Student: How does a small protein hold on to a surface where hydrophobic side chains lie among histidines, charged groups and exposed backbone? That is the problem at this site on a DUF4440 domain-containing protein from Pseudomonadaceae.

The target sequence is: MDTQKLVNEVLAAEEARRRALIDDNAAKVAEVFAQDLVYVHTSGLIHDRDQYLAYARDVVRYLNVEREGLAVRVYGDTAVMTGYQVNTLQKRGEDAVVRGEGFVTQVWVKGAKGWQISSFHGSRLQG

The starting minibinder, 69 residues long, is: GLSREEVYELFDKVRESLLSRGYEEEPDPEGHYVFVNKKLKKKVIVEKLPDSLILYFYDENSYSRYRFN

This is the structural model for those sequences.
């Protein structure tokens, strides 16, 4: 197996995550996350898969998701991605917009449905 | 469940209660409503859903979650 090919697959999966969120496409967002998802927000709020999908659908609108400095390390059918993220978010039903910077570690697992995120852990850069 | 207006009214009451009990609201990069009591080493995150309010309580050794609907 070509490691660079796997790295490119994971990078493409992350681009698909970005696009799904920005496009507000709930079905495509659901495809990104594994059944055993643990999603830790920069605030320390922790969601499982169903909770995160409801959050993205009902609570916030992702106006933009920017990534910088992505690095991917592959360990068989698991990959660890690290990098900067800037989310531009609007709470649904409200005018307020927030733009926040973080550094994120994502664990991807390759299965029958392709690469899916099993762990997402964001840390704030500014305190 | 609660109406959107009822969720917002409940949020305001919860926020006032936390502030009166020594919590301070901290900014969050994702816009989460984060309240910290540094003296007691406690944190509360409040999440507004369309029909309910969820409070996440963080203590030194525990984590708990309550839904108001």
């Amino acid at each position: 197996m070509d490691t660079q090919k796997l790295v490119n697959e994971v990078l493409a999966a992350e681009e698909a995550r970005r696009r799904a969120l920005i496009d507000d496409n709930a079905a495509k967002v659901a495809e990104v996350f594994a059944q055993d998802l643990v999603y830790v927000h920069t605030s320390g709020l922790i969601h499982d898969r169903d909770q995160y999908l409801a959050y993205a659908r009902d609570v916030v609108r992702y106006l933009n998701v920017e990534r910088e400095g992505l690095a991917v390390r592959v360990y068989g059918d698991t990959a660890v991605m690290t990098g900067y993220q800037v989310n531009t978010l609007q709470k649904r039903g409200e005018d307020a917009v927030v733009r926040g910077e973080g550094f994120v570690t994502q664990v991807w697992v390759k299965g029958a449905k392709g690469w899916q995120i099993s762990s997402f852990h964001g840390s704030r850069l500014q305190g | 469940g609660l109406s959107r207006e009822e969720v917002y009214e409940l949020f305001d009451k919860v926020r006032e209660s936390l502030l009166s009990r020594g919590y301070e609201e901290e900014p969050d990069p994702e816009g989460h409503y984060v309240f910290v009591n540094k003296k007691l080493k406690k944190k509360v995150i409040v999440e507004k859903l369309p029909d309910s309010l969820i409070l996440y309580f963080y203590d030194e050794n525990s984590y708990s979650r309550y839904r108001f609907n």

Tutor: It has to cover nonpolar surface while finding partners for the polar groups it takes out of water. All the structures and outcomes here are computed, not measured. Each mutant is made from the best binder so far, the baseline, and compared with it.

Student: Is it correct to say that Tyr63 to Gln outperforms the starting design?

Tutor: Correct; it is predicted to bind better, and it becomes the baseline. On the binder's fourth strand, both side chains only graze the target's Ile46, so the contacts don't explain the gain.

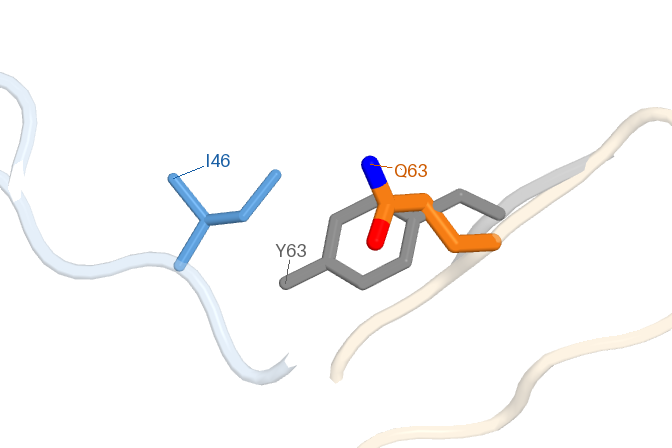
Tyr63 to Gln beside target Ile46, with the old side chain gray, the new one orange and the target's residues blue. Dashes in these pictures mark polar contacts in a single prediction; some don't hold up in repeat predictions, and the text doesn't count them.

Student: How would you categorise His32 to Leu?

Tutor: Affinity-neutral in the prediction, so His32 stays. This loop histidine rests against the target's His41, Leu45 and Tyr55, and leucine keeps the last two contacts. That suggests filling the space matters more than having an imidazole ring.

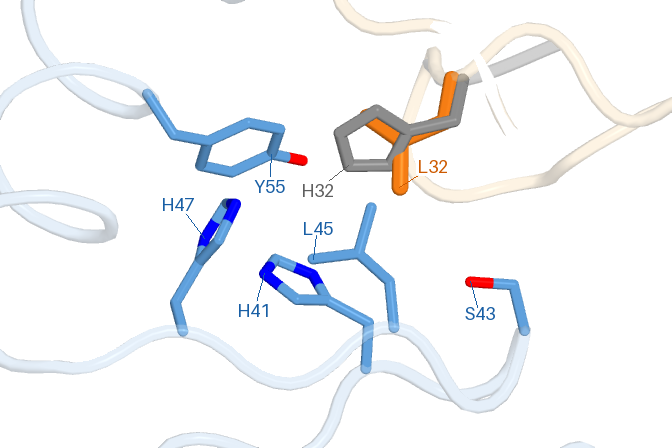
His32 to Leu among target His41, Ser43, Leu45, His47 and Tyr55.

Student: Does Glu47 to Gln, together with Pro50 to Ser, help or hurt?

Tutor: It hurts predicted binding badly. Glu47, on the binder's second strand, hydrogen-bonds to target His47 and lies against Val59, whereas glutamine only skims them. In the binder's loop, Ser50 replaces proline's packing on target Asp58 with hydrogen bonds. Binder Tyr33 also loses its bond to target Lys91. Losing the His47 bond may be costly, but neither mutation is tested alone.

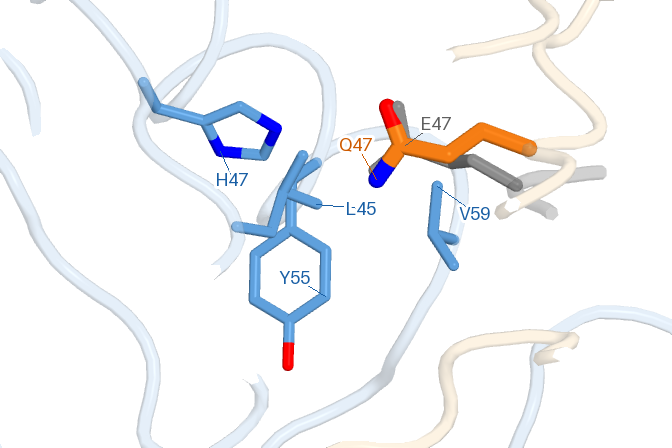
Glu47 to Gln near target Leu45, His47, Tyr55 and Val59.

Student: How would you classify Gln63 to Phe?

Tutor: Affinity-reducing, as modelled. Phenylalanine gives up even the light touch on target Ile46. Binder Glu30 and His32 lose contacts with target Tyr55, although binder Asp28 gains bonds to target Thr42 and Ser43. With both aromatics trailing glutamine, this position seems to prefer a flexible polar side chain.

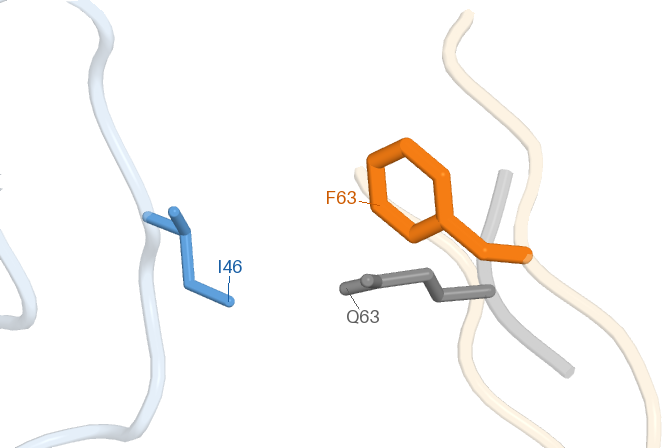
Gln63 to Phe beside target Ile46.

Student: Would Lys48 to Tyr hurt the binder's grip?

Tutor: Yes, it is expected to weaken binding greatly. Lys48, on the second strand, makes a salt bridge with target Glu94, and the mutant has no reliable bound arrangement. A neutral ring cannot replace that charge pair, which is the likely reason.

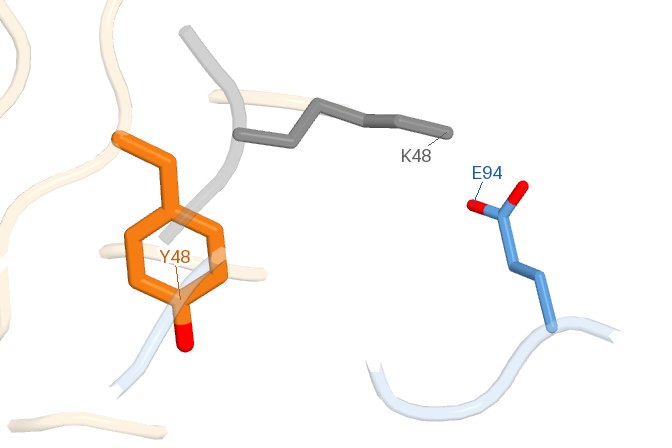
Lys48 to Tyr beside target Glu94.

Student: Is the Glu30 to Asp mutant going to bind worse?

Tutor: No, about equally by prediction, and Glu30 stays. The shorter loop residue loses the hydrogen bond to target His41 but still touches it, and keeps its bonds to target Thr42 and Tyr55. Either acid apparently reaches enough of these partners.

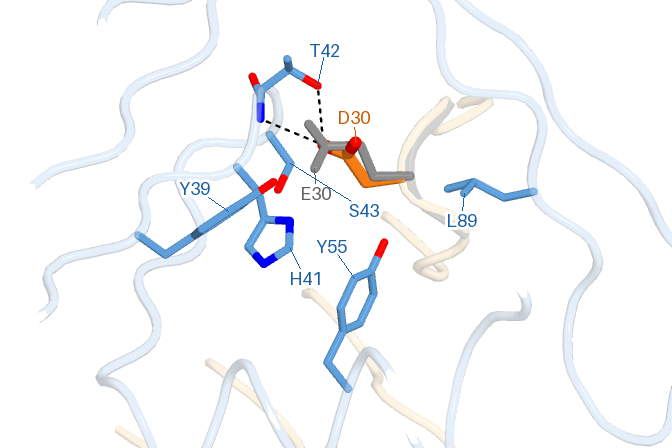
Glu30 to Asp with target residues including His41, Thr42 and Tyr55.

Student: Is it correct that Asp28 to Ala with Tyr56 to His outperforms the baseline?

Tutor: Incorrect; it is predicted to underperform by a wide margin. In the baseline, loop residue Asp28 only brushes the target's Thr42, Ser43 and Val98, while Tyr56, on the third strand, covers target Leu45. The mutant cannot be placed with confidence. A smaller, more polar ring might cover leucine poorly, but either mutation could be responsible.

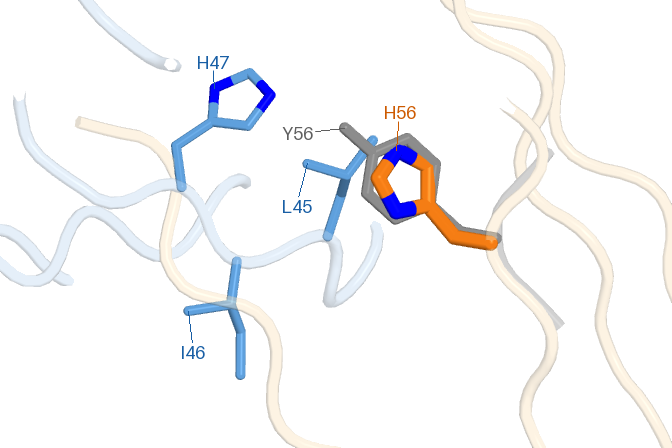
Tyr56 to His, laid onto the earlier design's pose, near target Leu45, Ile46 and His47.

Student: Which category fits Tyr33 to Ala with Lys43 to Gln?

Tutor: Strongly affinity-reducing, as computed. Tyr33, on the binder's first strand, lies against target Lys91 and hydrogen-bonds to both it and Glu94; alanine makes no lasting contact. On the second strand, Gln43 preserves lysine's bond to the backbone of target Ser43. That points toward the missing tyrosine, without isolating it.

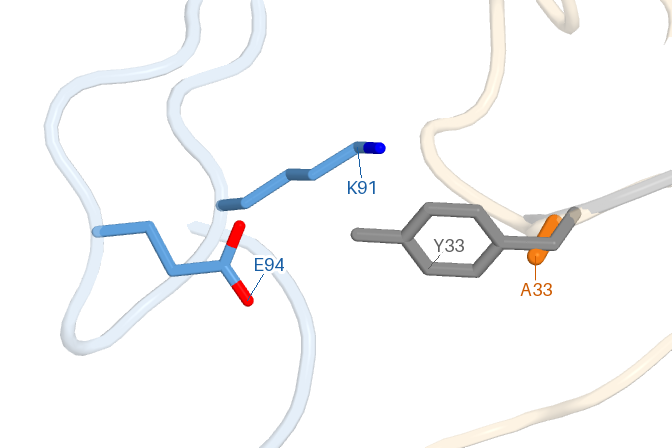
Tyr33 to Ala beside target Lys91 and Glu94.

Student: Does Arg4 to Tyr help or hurt?

Tutor: Neither, in the prediction, so Arg4 remains. From the binder's first helix, arginine just reaches target Arg92 and Gly93, and tyrosine grazes only Gly93. There seems to be little to lose here in this baseline.

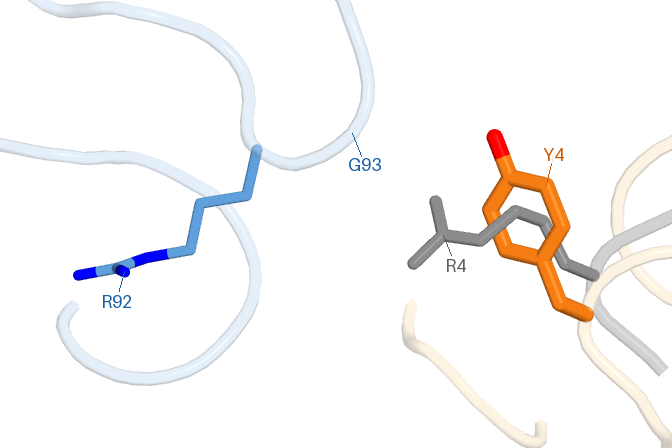
Arg4 to Tyr near target Arg92 and Gly93.

Student: Is Gly31 to Ala affinity-enhancing, affinity-reducing or neutral?

Tutor: Affinity-reducing, by prediction. The loop glycine has only glancing contacts, while alanine presses against target Leu89 and Lys91. However, binder Tyr33 loses its bond to that lysine, and binder Ile45 comes off target Ser43. The added methyl may displace interactions worth more than its own.

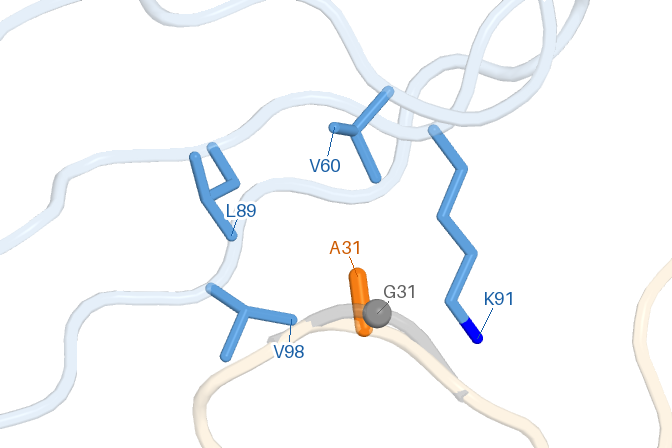
Gly31 to Ala among target Val60, Leu89, Lys91 and Val98.

Student: Would Glu47 to Tyr loosen the binder's hold?

Tutor: No, predicted binding holds steady, and Glu47 stays. Tyrosine exchanges the hydrogen bond to target His47 for packing across the target's Leu45, His47, Tyr55 and Val59. Among other shifts, binder Glu26 gains a salt bridge with target Arg124, while binder Tyr33 loses its bond to target Glu94. The gains and losses plausibly cancel.

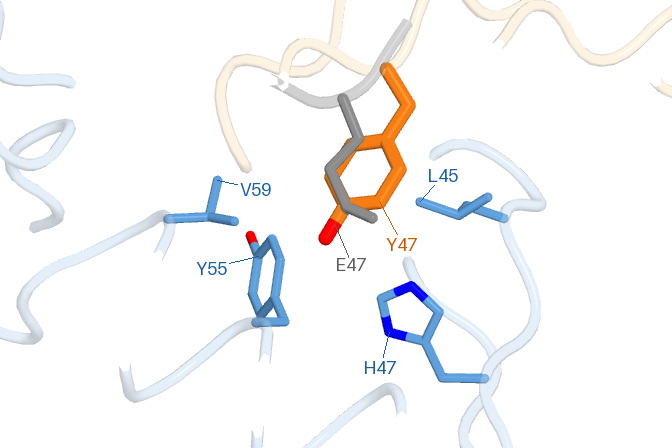
Glu47 to Tyr with target Leu45, His47, Tyr55 and Val59.

Student: Is Ile45 to Met going to bind the target worse?

Tutor: Yes, worse, as modelled. Both second-strand residues sit against target Ser43 and Leu45, but the mutant loses the bond from binder Tyr33 to target Lys91. Branched isoleucine may seat the binder better than flexible methionine, though the local contacts don't show why.

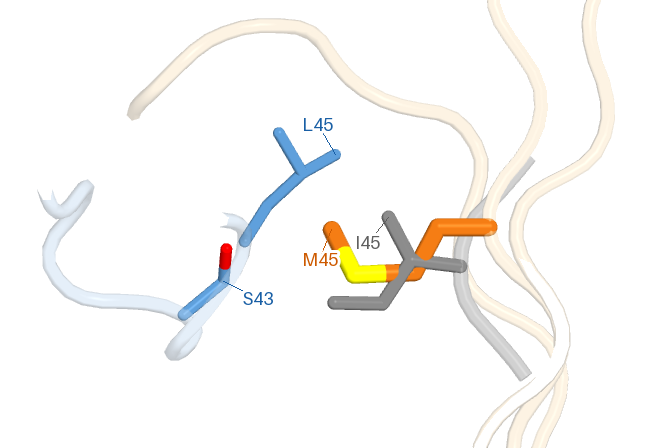
Ile45 to Met beside target Ser43 and Leu45.

Student: Would it be correct to say His32 to Pro outperforms the baseline?

Tutor: Incorrect; its predicted binding is far poorer. No dependable pose emerges to replace histidine's fit against target His41, Leu45 and Tyr55. Proline restricts the backbone and lacks the reach of histidine or leucine, and either could spoil this loop's fit.

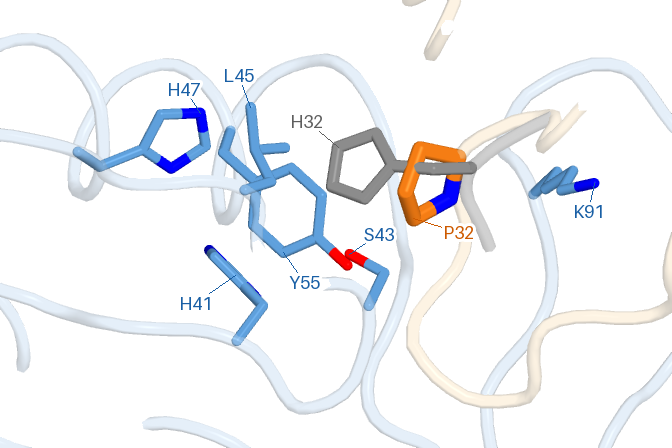
His32 to Pro with target residues including His41, Leu45 and Tyr55.

Student: How would you categorise Glu47 to Met?

Tutor: Sharply affinity-reducing, in the prediction. Methionine still meets target Val59 but no longer engages His47, and binder Tyr33 loses its bond to target Lys91. Glutamate and tyrosine both engage that histidine, so hydrophobic contact with the valine alone seems insufficient.

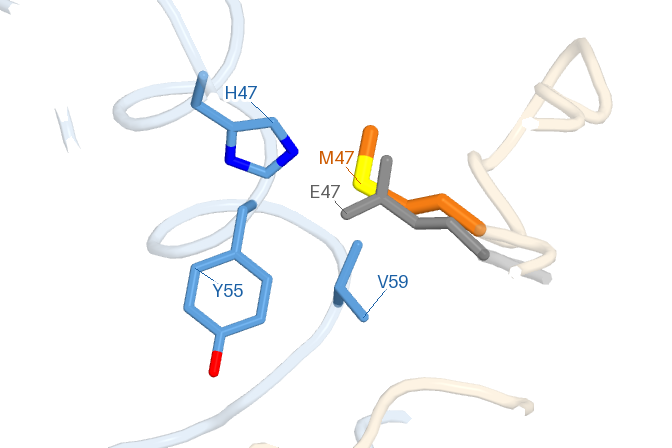
Glu47 to Met near target His47, Tyr55 and Val59.

Student: Does His32 to Gly help or hurt?

Tutor: It hurts modelled binding severely. The mutant finds no convincing placement. Glycine offers no side chain to target Leu45 and Tyr55, and it loosens the loop. Taken with leucine and proline, this suggests the position needs enough bulk to span those two residues.

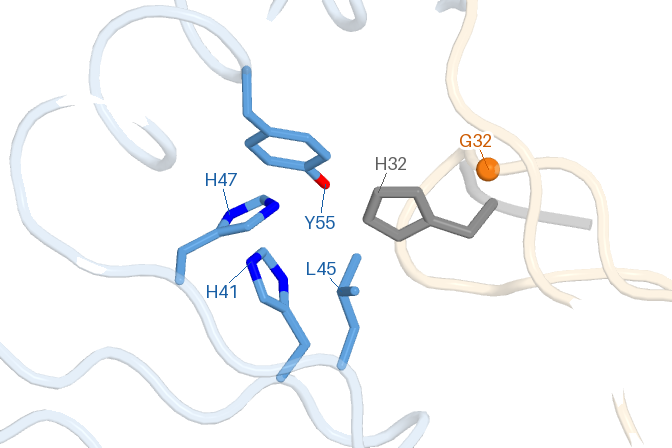
His32 to Gly among target His41, Leu45, His47 and Tyr55.

Student: How would you classify Leu49 to Met with Pro50 to Ser?

Tutor: Affinity-enhancing by prediction, and both loop mutations join the baseline. Leucine only skims target Asp58 and Val59, whereas methionine settles against both and Ala54. Serine hydrogen-bonds to that aspartate through its side chain and backbone, where proline has no hydrogen to donate. Binder Arg4 also gains a bond to the backbone of target Arg92. Neither mutation earns the credit alone, especially as Ser50 also appears in the much poorer mutant with Gln47.

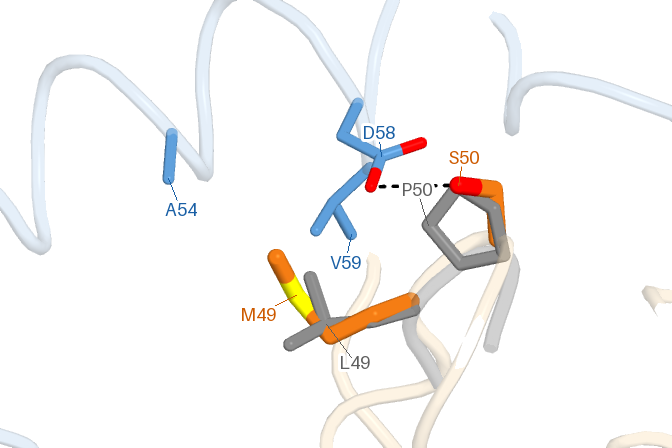
Leu49 to Met and Pro50 to Ser beside target Ala54, Asp58 and Val59.

Student: Would Pro27 to Trp with Gly31 to Gln hurt the grip?

Tutor: Yes, it is expected to weaken binding drastically. In the baseline loop, Pro27's backbone bonds to target Arg124, and Gly31 sits close to target Val59, Val60, Lys91 and Val98. The mutant's position on the target is uncertain. Crowding at position 31 would fit the alanine result, but replacing the rigid proline could also matter.

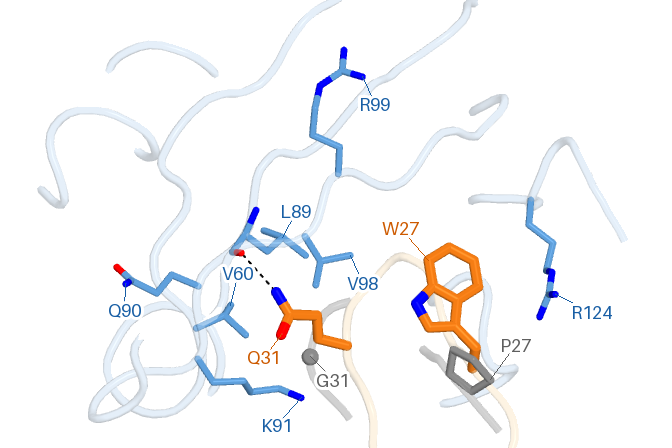
Pro27 to Trp and Gly31 to Gln with target residues including Leu89, Lys91, Val98 and Arg124.

Student: Is Tyr58 to Gln going to bind worse?

Tutor: No, better, as computed, and it enters the baseline. On the third strand, tyrosine only brushes target Gly44, Leu45 and Ile46, while glutamine hydrogen-bonds to Gly44's backbone. Binder Gln63 now packs against target Ile46 and bonds to its backbone, and binder Tyr56 meets target His47, although binder Ile45 leaves target Ser43. The slimmer amide may let these strands approach the target more closely.

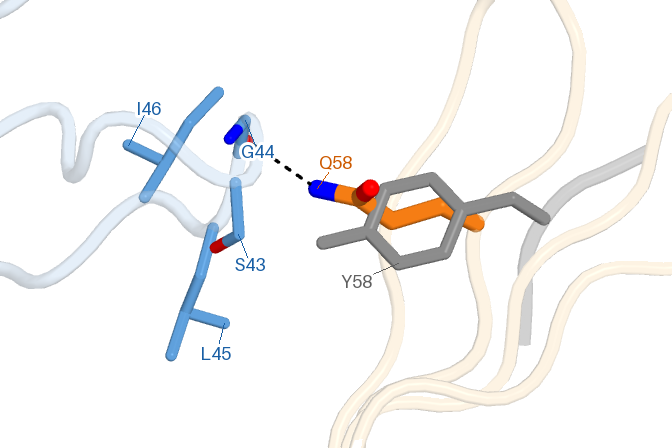
Tyr58 to Gln along target Ser43, Gly44, Leu45 and Ile46.

Student: Is it correct that Glu47 to Asp outperforms the baseline?

Tutor: Incorrect; it is predicted to fall far short. Aspartate keeps the charge and the contact with target Val59 but loses the His47 bond, probably because it is one carbon shorter. Binder His32, Tyr33 and Gln63 also lose interactions with target His41, Lys91 and Ile46, respectively. Charge alone apparently cannot stand in for reach.

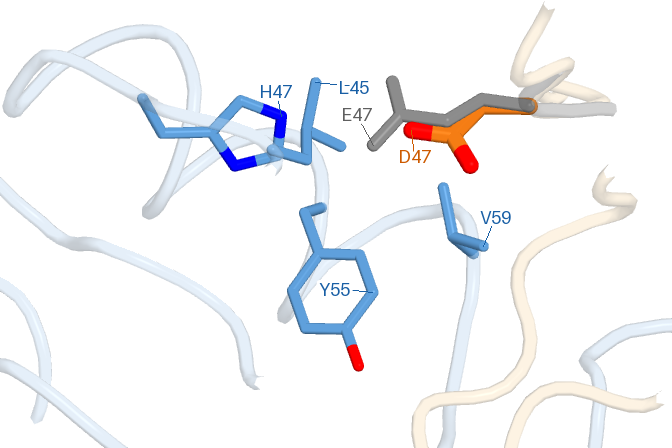
Glu47 to Asp near target Leu45, His47, Tyr55 and Val59.

Student: Which design comes out best overall?

Tutor: The one carrying Tyr63 to Gln, Leu49 to Met, Pro50 to Ser and Tyr58 to Gln. It is predicted to bind far better than the start, and its interface is modelled with confidence.

Its sequence is: GLSREEVYELFDKVRESLLSRGYEEEPDPEGHYVFVNKKLKKKVIVEKMSDSLILYFQDENSQSRYRFN

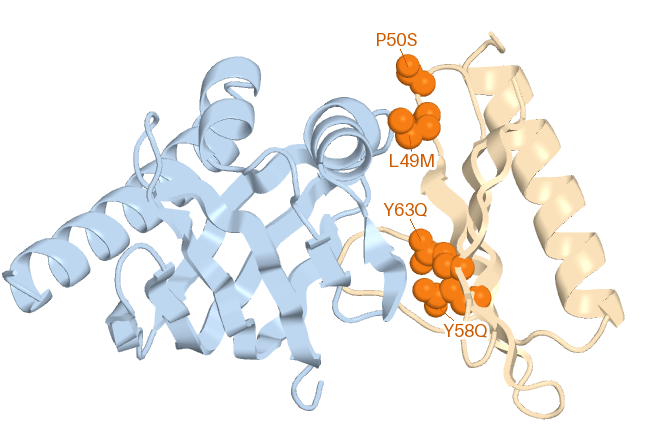
The whole final complex, with the target pale blue, the binder pale orange and the side chains that differ from the start as orange spheres.

Student: So what does this target want from a binder?

Tutor: The predictions favor covering the target's Leu45, here with binder His32, Ile45 and Tyr56, and surrounding that patch with polar contacts. Binder position 32 accepts histidine or leucine, and position 30 takes either acid beside target His41 and Thr42. Position 47 appears to need firm contact with target His47, through glutamate's hydrogen bond or tyrosine's packing.

They also favor binder Lys48 opposite target Glu94, and binder Tyr33 bonded to target Lys91, a link that many poorer mutants lose. Glutamines at binder positions 58 and 63 suit the backbone of target Gly44 and Ile46, while binder Met49 and Ser50, as a pair, suit the target helix around Asp58.

In the binder, the predictions argue against enlarging Gly31, putting proline or glycine at 32, methionine at 45, methionine or aspartate at 47, or tyrosine at 48, and against the aromatic rings tried at 58 and 63.